The binder covers a largely helical face of phospholipase A2 from turtles (Testudines), where exposed aromatic and aliphatic side chains are bordered by loops bearing lysine and arginine. All structures and binding effects described here come from computation, not experiment.

Target sequence: MKMKNLLVFAVLFGSLWELQKMIKQVTGKSALWNYSNYGCHCGSGGKGTPTDDTDQCCYLHDCCYKRLRHHGCNAKFTTYSYFYLSGRIYCGLGSWCKRESCQCDSDLVLCLKKHLSSYKTGYRFYRKRRCGDRAPTC

Starting binder sequence: NELELLEEALEILIAYIKQGNAEGFMESYIEIGQDLQDQGDDEVEENIISFLDENYGEAVAMAYVEYLLSKQ

A model of the two together, with the target as the first chain:
């Protein structure tokens, strides 16, 4: 049984709804269960040296969204379309902001897939106090 | 015991889902996950995830996205 209208979801949630679906589709792992608090930068992170390559993917994604915000594009609230075929993500047509938001998300999920073999369950619920104050420069 | 931990965690998490409280759900999920990880209760963690995914999967995805949108 469906709980919500899918059209309302897409309009209200922007790219983050597409991103959580893309993560599951490409990596086979649920975004919530596996990436919502991973390391220092996945999910609600934001400081310290990334804990590993998976966390580095999330750090770079944060940088990607920050770059778009600098240019007036709030990727979190931007909808886009995409499809995934034969290991590749194809972003749909649209405004610069839509295309770049999709690209930021595509880069993230392909990076996450690339580093699945080093994913550590012990970092899934990382305590942020263990993160330092410095992050690599974007 | 593991069954009591599982039931207590699910009761808390499902209550937030039913309330539509995305922030409460996510903050509790992370805290419960941290506690289970500290205790080495990997089986309890996986059982929580499996139950929520199987029975509340769409509602949980909604809560996750709502939570991320609320963080700037």
């Amino acid at each position: 049984m469906k709980m919500k209208n899918l059209l309302v979801f897409a309009v209200l949630f922007g790219s983050l709804w597409e991103l959580q679906k893309m993560i599951k589709q490409v990596t086979g792992k649920s975004a919530l269960w596996n990436y919502s608090n991973y390391g220092c930068h996945c999910g609600s992170g934001g400081k310290g040296t990334p804990t590993d390559d998976t966390d580095q993917c999330c750090y770079l994604h944060d940088c990607c969204y920050k770059r778009l915000r600098h240019h007036g594009c709030n990727a979190k609230f931007t909808t886009y379309s995409y499809f995934y075929l034969s290991g590749r993500i194809y972003c749909g047509l649209g405004s610069w902001c839509k295309r770049e938001s999709c690209q930021c998300d595509s880069d993230l999920v392909l990076c996450l897939k690339k580093h699945l073999s080093s994913y550590k369950t012990g970092y899934r619920f990382y305590r942020k106090r263990r993160c330092g104050d410095r992050a690599p420069t974007c | 015991n593991e069954l009591e931990l599982l039931e207590e965690a699910l009761e808390i998490l499902i209550a937030y889902i039913k309330q539509g409280n995305a922030e409460g759900f996510m903050e509790s999920y992370i805290e419960i996950g941290q506690d289970l990880q500290d205790q080495g209760d990997d089986e309890v963690e996986e059982n929580i995830i499996s139950f929520l995914d199987e029975n509340y999967g769409e509602a949980v995805a909604m809560a996750y996205v709502e939570y991320l949108l609320s963080k700037q």

Binder helix 4 lies along target Phe13, Leu16 and Trp17, while helices 2 and 3 cover target Leu32, Trp33 and the stretch from Thr121 to Arg127. Each variant is made from, and compared with, the working design, meaning the best so far.

Adding G33A and Q34V to helix 2 is predicted to make binding much weaker. Binder Gly33 originally grazes target Phe125, while Gln34 hydrogen-bonds to that residue's backbone and rests against target Arg127. The variant cannot be placed reliably, so crowding by alanine and valine's inability to form that bond are only possible explanations.

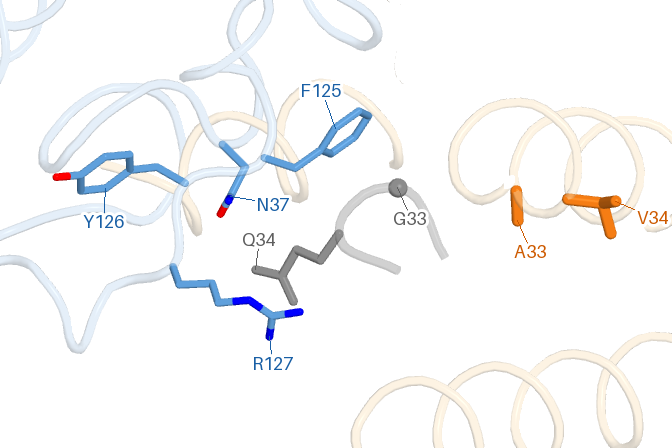
Q34V and G33A overlaid on the earlier pose, with old side chains gray, new ones orange, and target Asn37, Phe125, Tyr126 and Arg127 blue. These views use one predicted model apiece and draw its polar contacts as dashes; only those that persist from model to model count as bonds in the text.

Predicted binding strength for the Q34W and Y67A variant is far lower than for the working design. Tryptophan puts a bulky ring in place of the glutamine bonded to target Phe125, and alanine removes a helix 4 ring that skims target Ser44. No dependable pose emerges, though both variants so far remove binder Gln34.

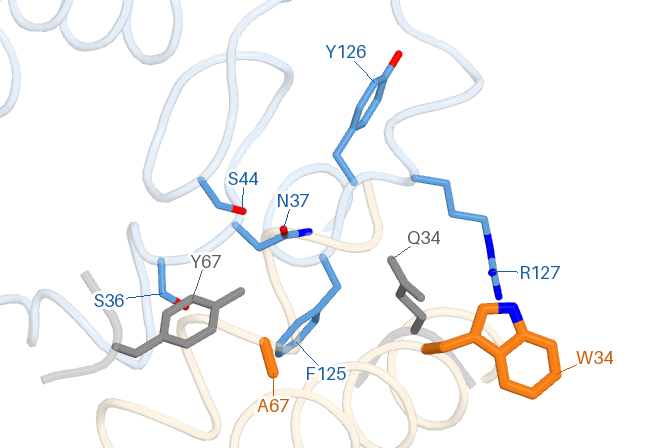
Q34W and Y67A overlaid on the earlier pose, with target Ser44, Phe125 and Arg127.

After A61K and V65I, the modelled binder holds the target far more tightly. On helix 4, Lys61 keeps alanine's contact with target Trp17, and Ile65 adds target Gln20 to valine's contacts with Phe13, Leu16 and Trp17. Binder Leu68 also reaches target Leu16. Fuller packing may outweigh the lost polar links from binder Tyr29 and Glu46, but neither replacement can be credited alone. Both enter the working design.

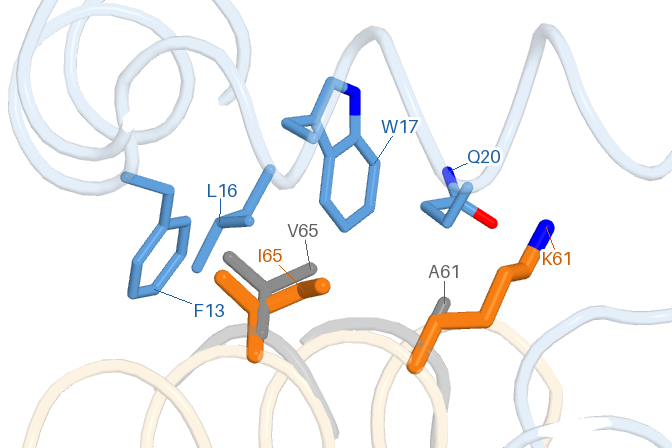
V65I and A61K with target Phe13, Leu16, Trp17 and Gln20.

Adding E66I and Q72D is expected to leave binding about the same. Binder position 66 loses its contact with target Phe13, the terminal residue still only brushes target Lys76, and binder Glu46 regains a salt bridge to target Arg124. Neither replacement is kept.

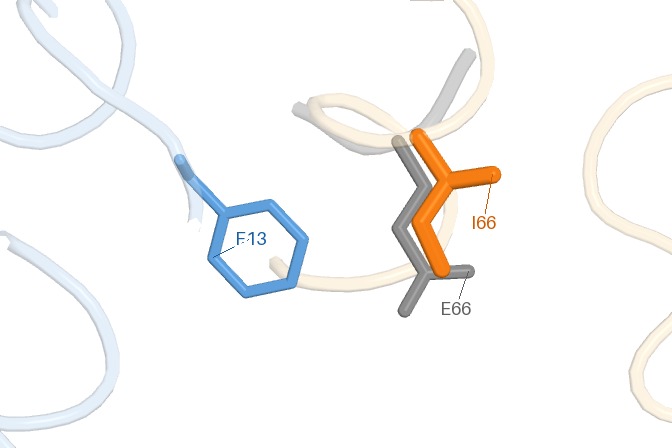
E66I with target Phe13.

Computed binding for the I30Q and Q37Y variant is weaker than for the working design. On helix 2, Gln30 meets target Asn37 as isoleucine does. Tyr37 stays against target Gly122 but gives up glutamine's backbone hydrogen bond to target Thr121 and its contact with Phe125. Binder Gln34 also loses its backbone bond, suggesting a poorer polar fit along this stretch.

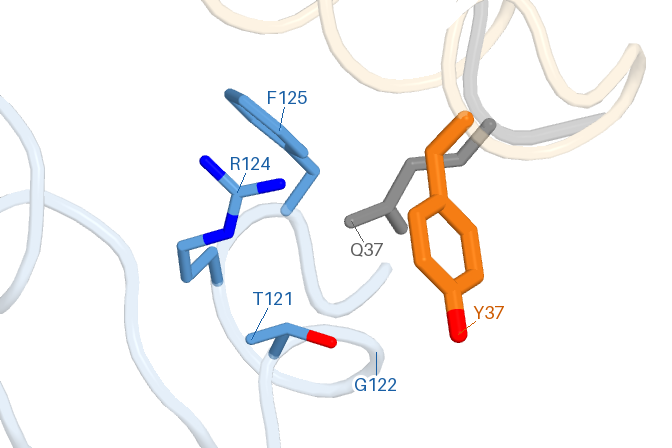
Q37Y with target Thr121, Gly122, Arg124 and Phe125.

After D53P and E58D, the predicted hold on the target is much looser. Binder Asp53, in helix 3, lies against target Trp33 and hydrogen-bonds to it; proline does neither and may distort the helix. In helix 4, the shorter Asp58 loses a marginal contact with target Trp17.

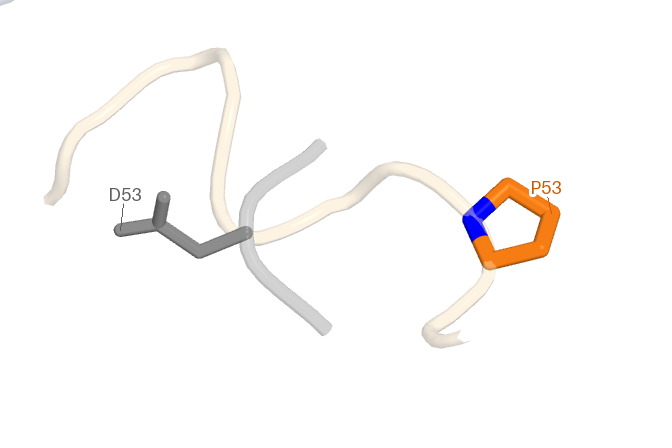
D53P, with the old binder overlaid on the new pose.

Introducing F25L and E45W is predicted to weaken binding greatly. Binder Phe25 only grazes target Trp33, whereas Glu45, in helix 3, pairs with target Arg124 and rests on Phe125. Tryptophan may be too bulky there, but without a reliable pose the cause remains open.

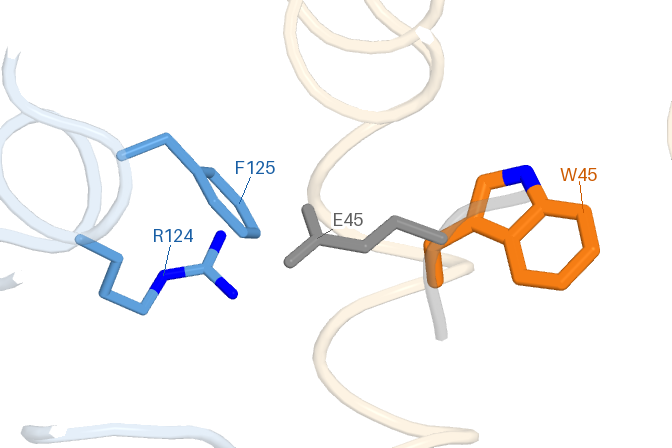
E45W overlaid on the earlier pose, with target Arg124 and Phe125.

Modelled affinity for the E45D and L69F variant falls below that of the working design. Binder Asp45 preserves glutamate's contacts. In helix 4, Phe69 occupies leucine's site among target Phe13, Leu16 and Phe77, but neighbouring binder Leu68 loses target Leu16. The rigid ring may disturb the fit, although the shorter acid could also contribute.

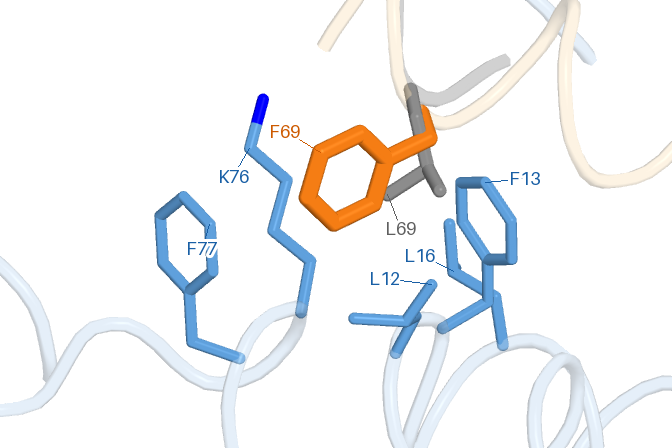
L69F with target Phe13, Leu16, Lys76 and Phe77.

With N1Q and M26I, the binder is expected to hold on far more loosely. Its first residue makes no lasting contact in either form. Met26, in helix 2, lies against target Leu32, which isoleucine scarcely reaches, so methionine's length and flexibility probably matter.

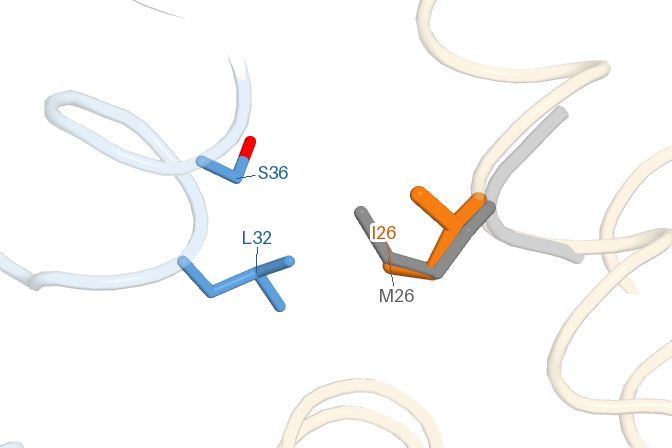
M26I with target Leu32 and Ser36.

Adding G33A and Q37D makes predicted binding much weaker. Binder Ala33 now presses on target Phe125, while Asp37 exchanges glutamine's packing and its backbone bond to target Thr121 for a salt bridge with Arg124. Binder Val60 loses target Trp33. The added methyl group may crowd a spot where glycine allows close approach.

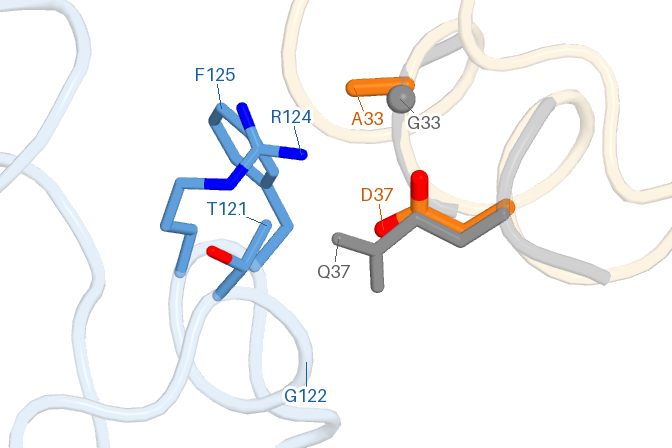
Q37D and G33A with target Thr121, Gly122, Arg124 and Phe125.

Computed binding strength for the E58D and Y64V variant is far below that of the working design. Binder position 58 remains peripheral. Tyr64, in helix 4, spans target Ala31, Leu32 and Ser36, whereas valine reaches only Leu32. Binder Met26 and Val60 also lose that leucine, suggesting that the ring supports a wider hydrophobic cluster.

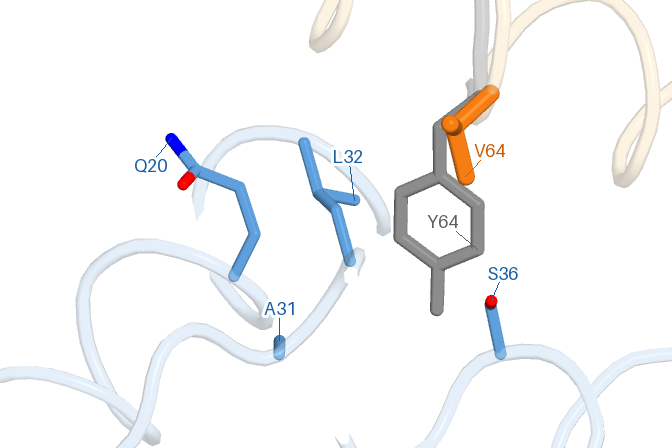
Y64V with target Gln20, Ala31, Leu32 and Ser36.

After Y29F and K61G, the modelled grip is much looser. Binder Phe29 retains tyrosine's contacts with target Trp33 and Phe125, but Gly61 has no side chain to lay against target Trp17. Glycine could also destabilize helix 4, although a cost from the missing tyrosine hydroxyl cannot be excluded.

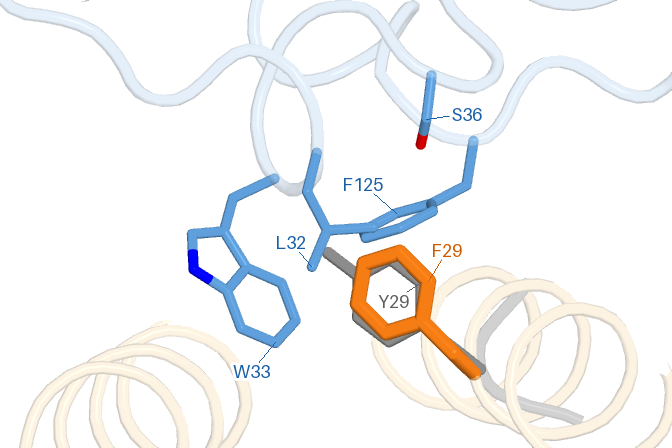
Y29F with target Leu32, Trp33, Ser36 and Phe125.

Introducing Q37N and L68V is expected to weaken binding sharply. Binder Asn37 loses the backbone bond to target Thr121 and hardly reaches Gly122. Val68, in helix 4, keeps target Leu16 but loses Gly43 and Ser44. Both replacements preserve chemical character while shortening the side chain, which points to insufficient reach.

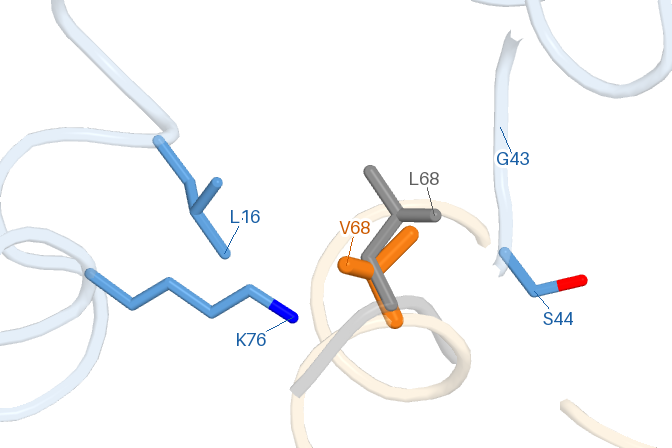
L68V with target Leu16, Gly43, Ser44 and Lys76.

Predicted affinity for the Q37D and K61E variant is roughly level with the working design, which stays unchanged. Binder Asp37 again trades its backbone bond for a salt bridge to target Arg124, here retaining Phe125. Binder Glu61 leaves target Trp17 and skims Gln20 and Leu32. Unless these replacements offset each other, position 61 needs no positive charge, and G33A is the likelier cause of the earlier loss with Q37D.

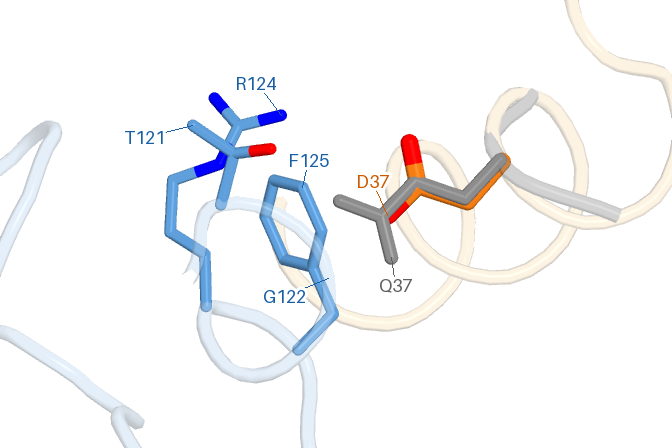
Q37D with target Thr121, Gly122, Arg124 and Phe125.

After I30Y and E45R, the binder is predicted to hold the target far more loosely. Binder Tyr30 gains a hydrogen bond to the backbone of target Ser36, but Arg45 puts a positive charge beside target Arg124 in place of a salt bridge. Repulsion is a plausible cause, together with lost backbone bonds to target Thr121 and Phe125.

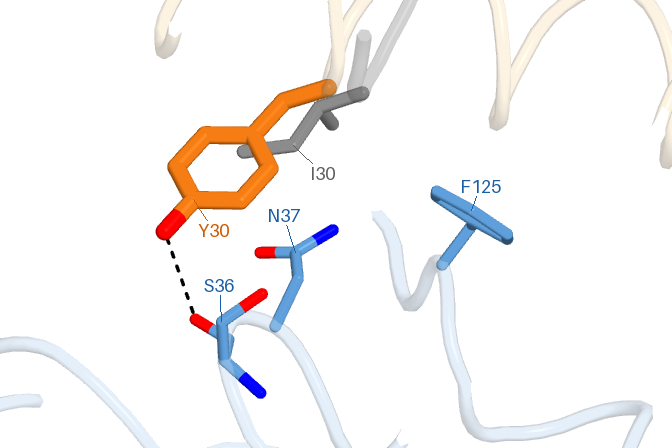
I30Y with target Ser36, Asn37 and Phe125.

Adding F25Y and Q34D makes computed binding much weaker. Binder position 25 gains a hydroxyl near target Trp33. Aspartate at 34 might attract target Arg127, but it is shorter than glutamine and cannot donate a hydrogen bond to the Phe125 backbone. The pose is too uncertain to confirm this explanation.

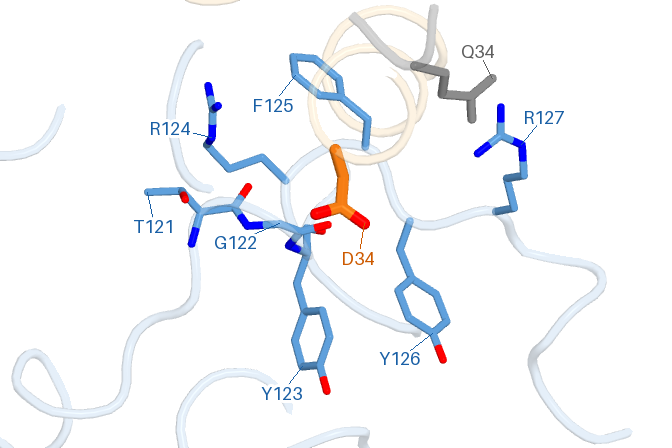
Q34D overlaid on the earlier pose, with target Arg124, Phe125, Tyr126 and Arg127.

Predicted binding strength for the E45I and K61Q variant is higher than for the working design. Binder Ile45 gives up the salt bridge to target Arg124 but stays on Phe125, while binder Glu46 takes over Arg124 and Asp35 pairs with target Arg127. Binder Gln61 only brushes target Trp17, Gln20 and Leu32. An aliphatic side chain may suit Phe125 when a neighbouring acid serves the arginine, though the two replacements are not separated. Both are carried forward.

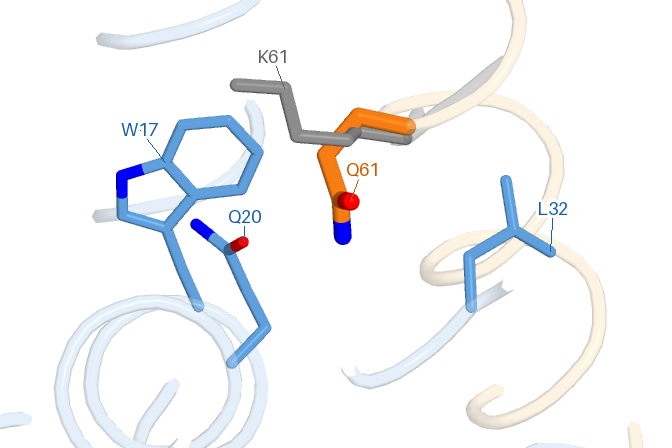
K61Q with target Trp17, Gln20 and Leu32.

With E58D and Y67F, the modelled binder holds on about as tightly as the new working design. Binder position 58 shifts from glancing contacts with target Met3 and Lys4 to a backbone hydrogen bond with Met1. Binder Phe67 skims target Ser44 as tyrosine does. Both sites appear peripheral, and neither replacement is kept.

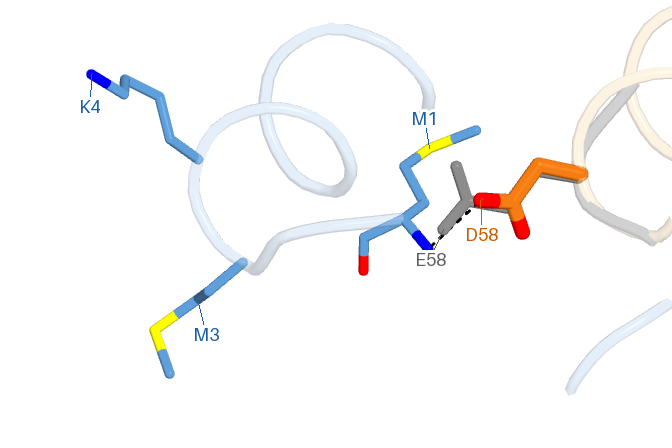
E58D with target Met1, Met3 and Lys4.

Adding D41L and I65V is predicted to make little difference, and the working design stands. Binder loop position 41 has no lasting target contact either way. Val65 keeps target Leu16 and Trp17 and exchanges Gln20 for Phe13, so either branched side chain seems to fit.

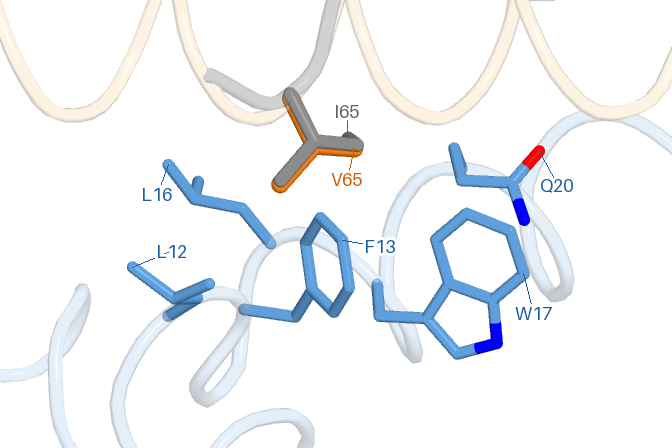
I65V with target Phe13, Leu16, Trp17 and Gln20.

The best design overall carries E45I, A61Q and V65I relative to the start, and its predicted binding is far stronger.

Final binder sequence: NELELLEEALEILIAYIKQGNAEGFMESYIEIGQDLQDQGDDEVIENIISFLDENYGEAVQMAYIEYLLSKQ

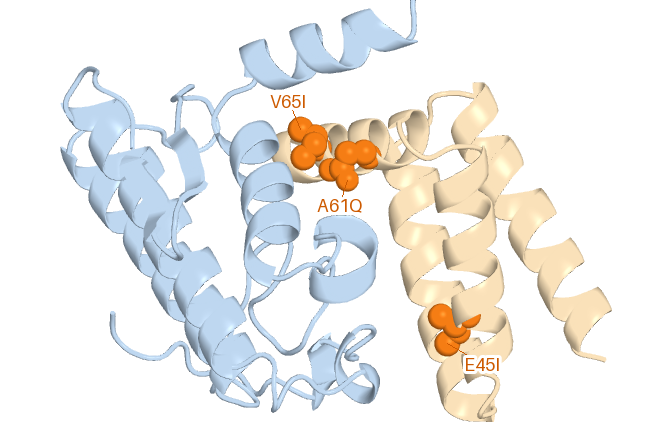
The final complex, with the target pale blue, the binder pale orange and side chains that differ from the start as orange spheres.

The predictions favor a binder that covers the target's hydrophobic patches with well-fitted side chains. Isoleucine or valine at 65 and leucines at 68 and 69 cover the region around target Leu16. Binder Met26, Val60 and Tyr64 surround target Leu32, while binder Tyr29, Ile49, Leu52 and the hydrogen-bonding Asp53 meet target Trp33. Around target Phe125, the favored binder residues are glycine at 33, glutamines at 34 and 37 for backbone hydrogen bonds, and isoleucine at 45, with acids at 35, 38 and 46 facing the target's arginines. Position 61 accommodates long polar side chains of differing charge.

Because the replacements come in pairs, what to avoid is less certain. The predictions disfavor replacing binder Gln34, enlarging Gly33, shortening the reach of positions 26, 64 or 68, and placing asparagine or tyrosine at 37. They also count against tryptophan or arginine at 45, and against helix-weakening residues such as proline at 53 or glycine at 61.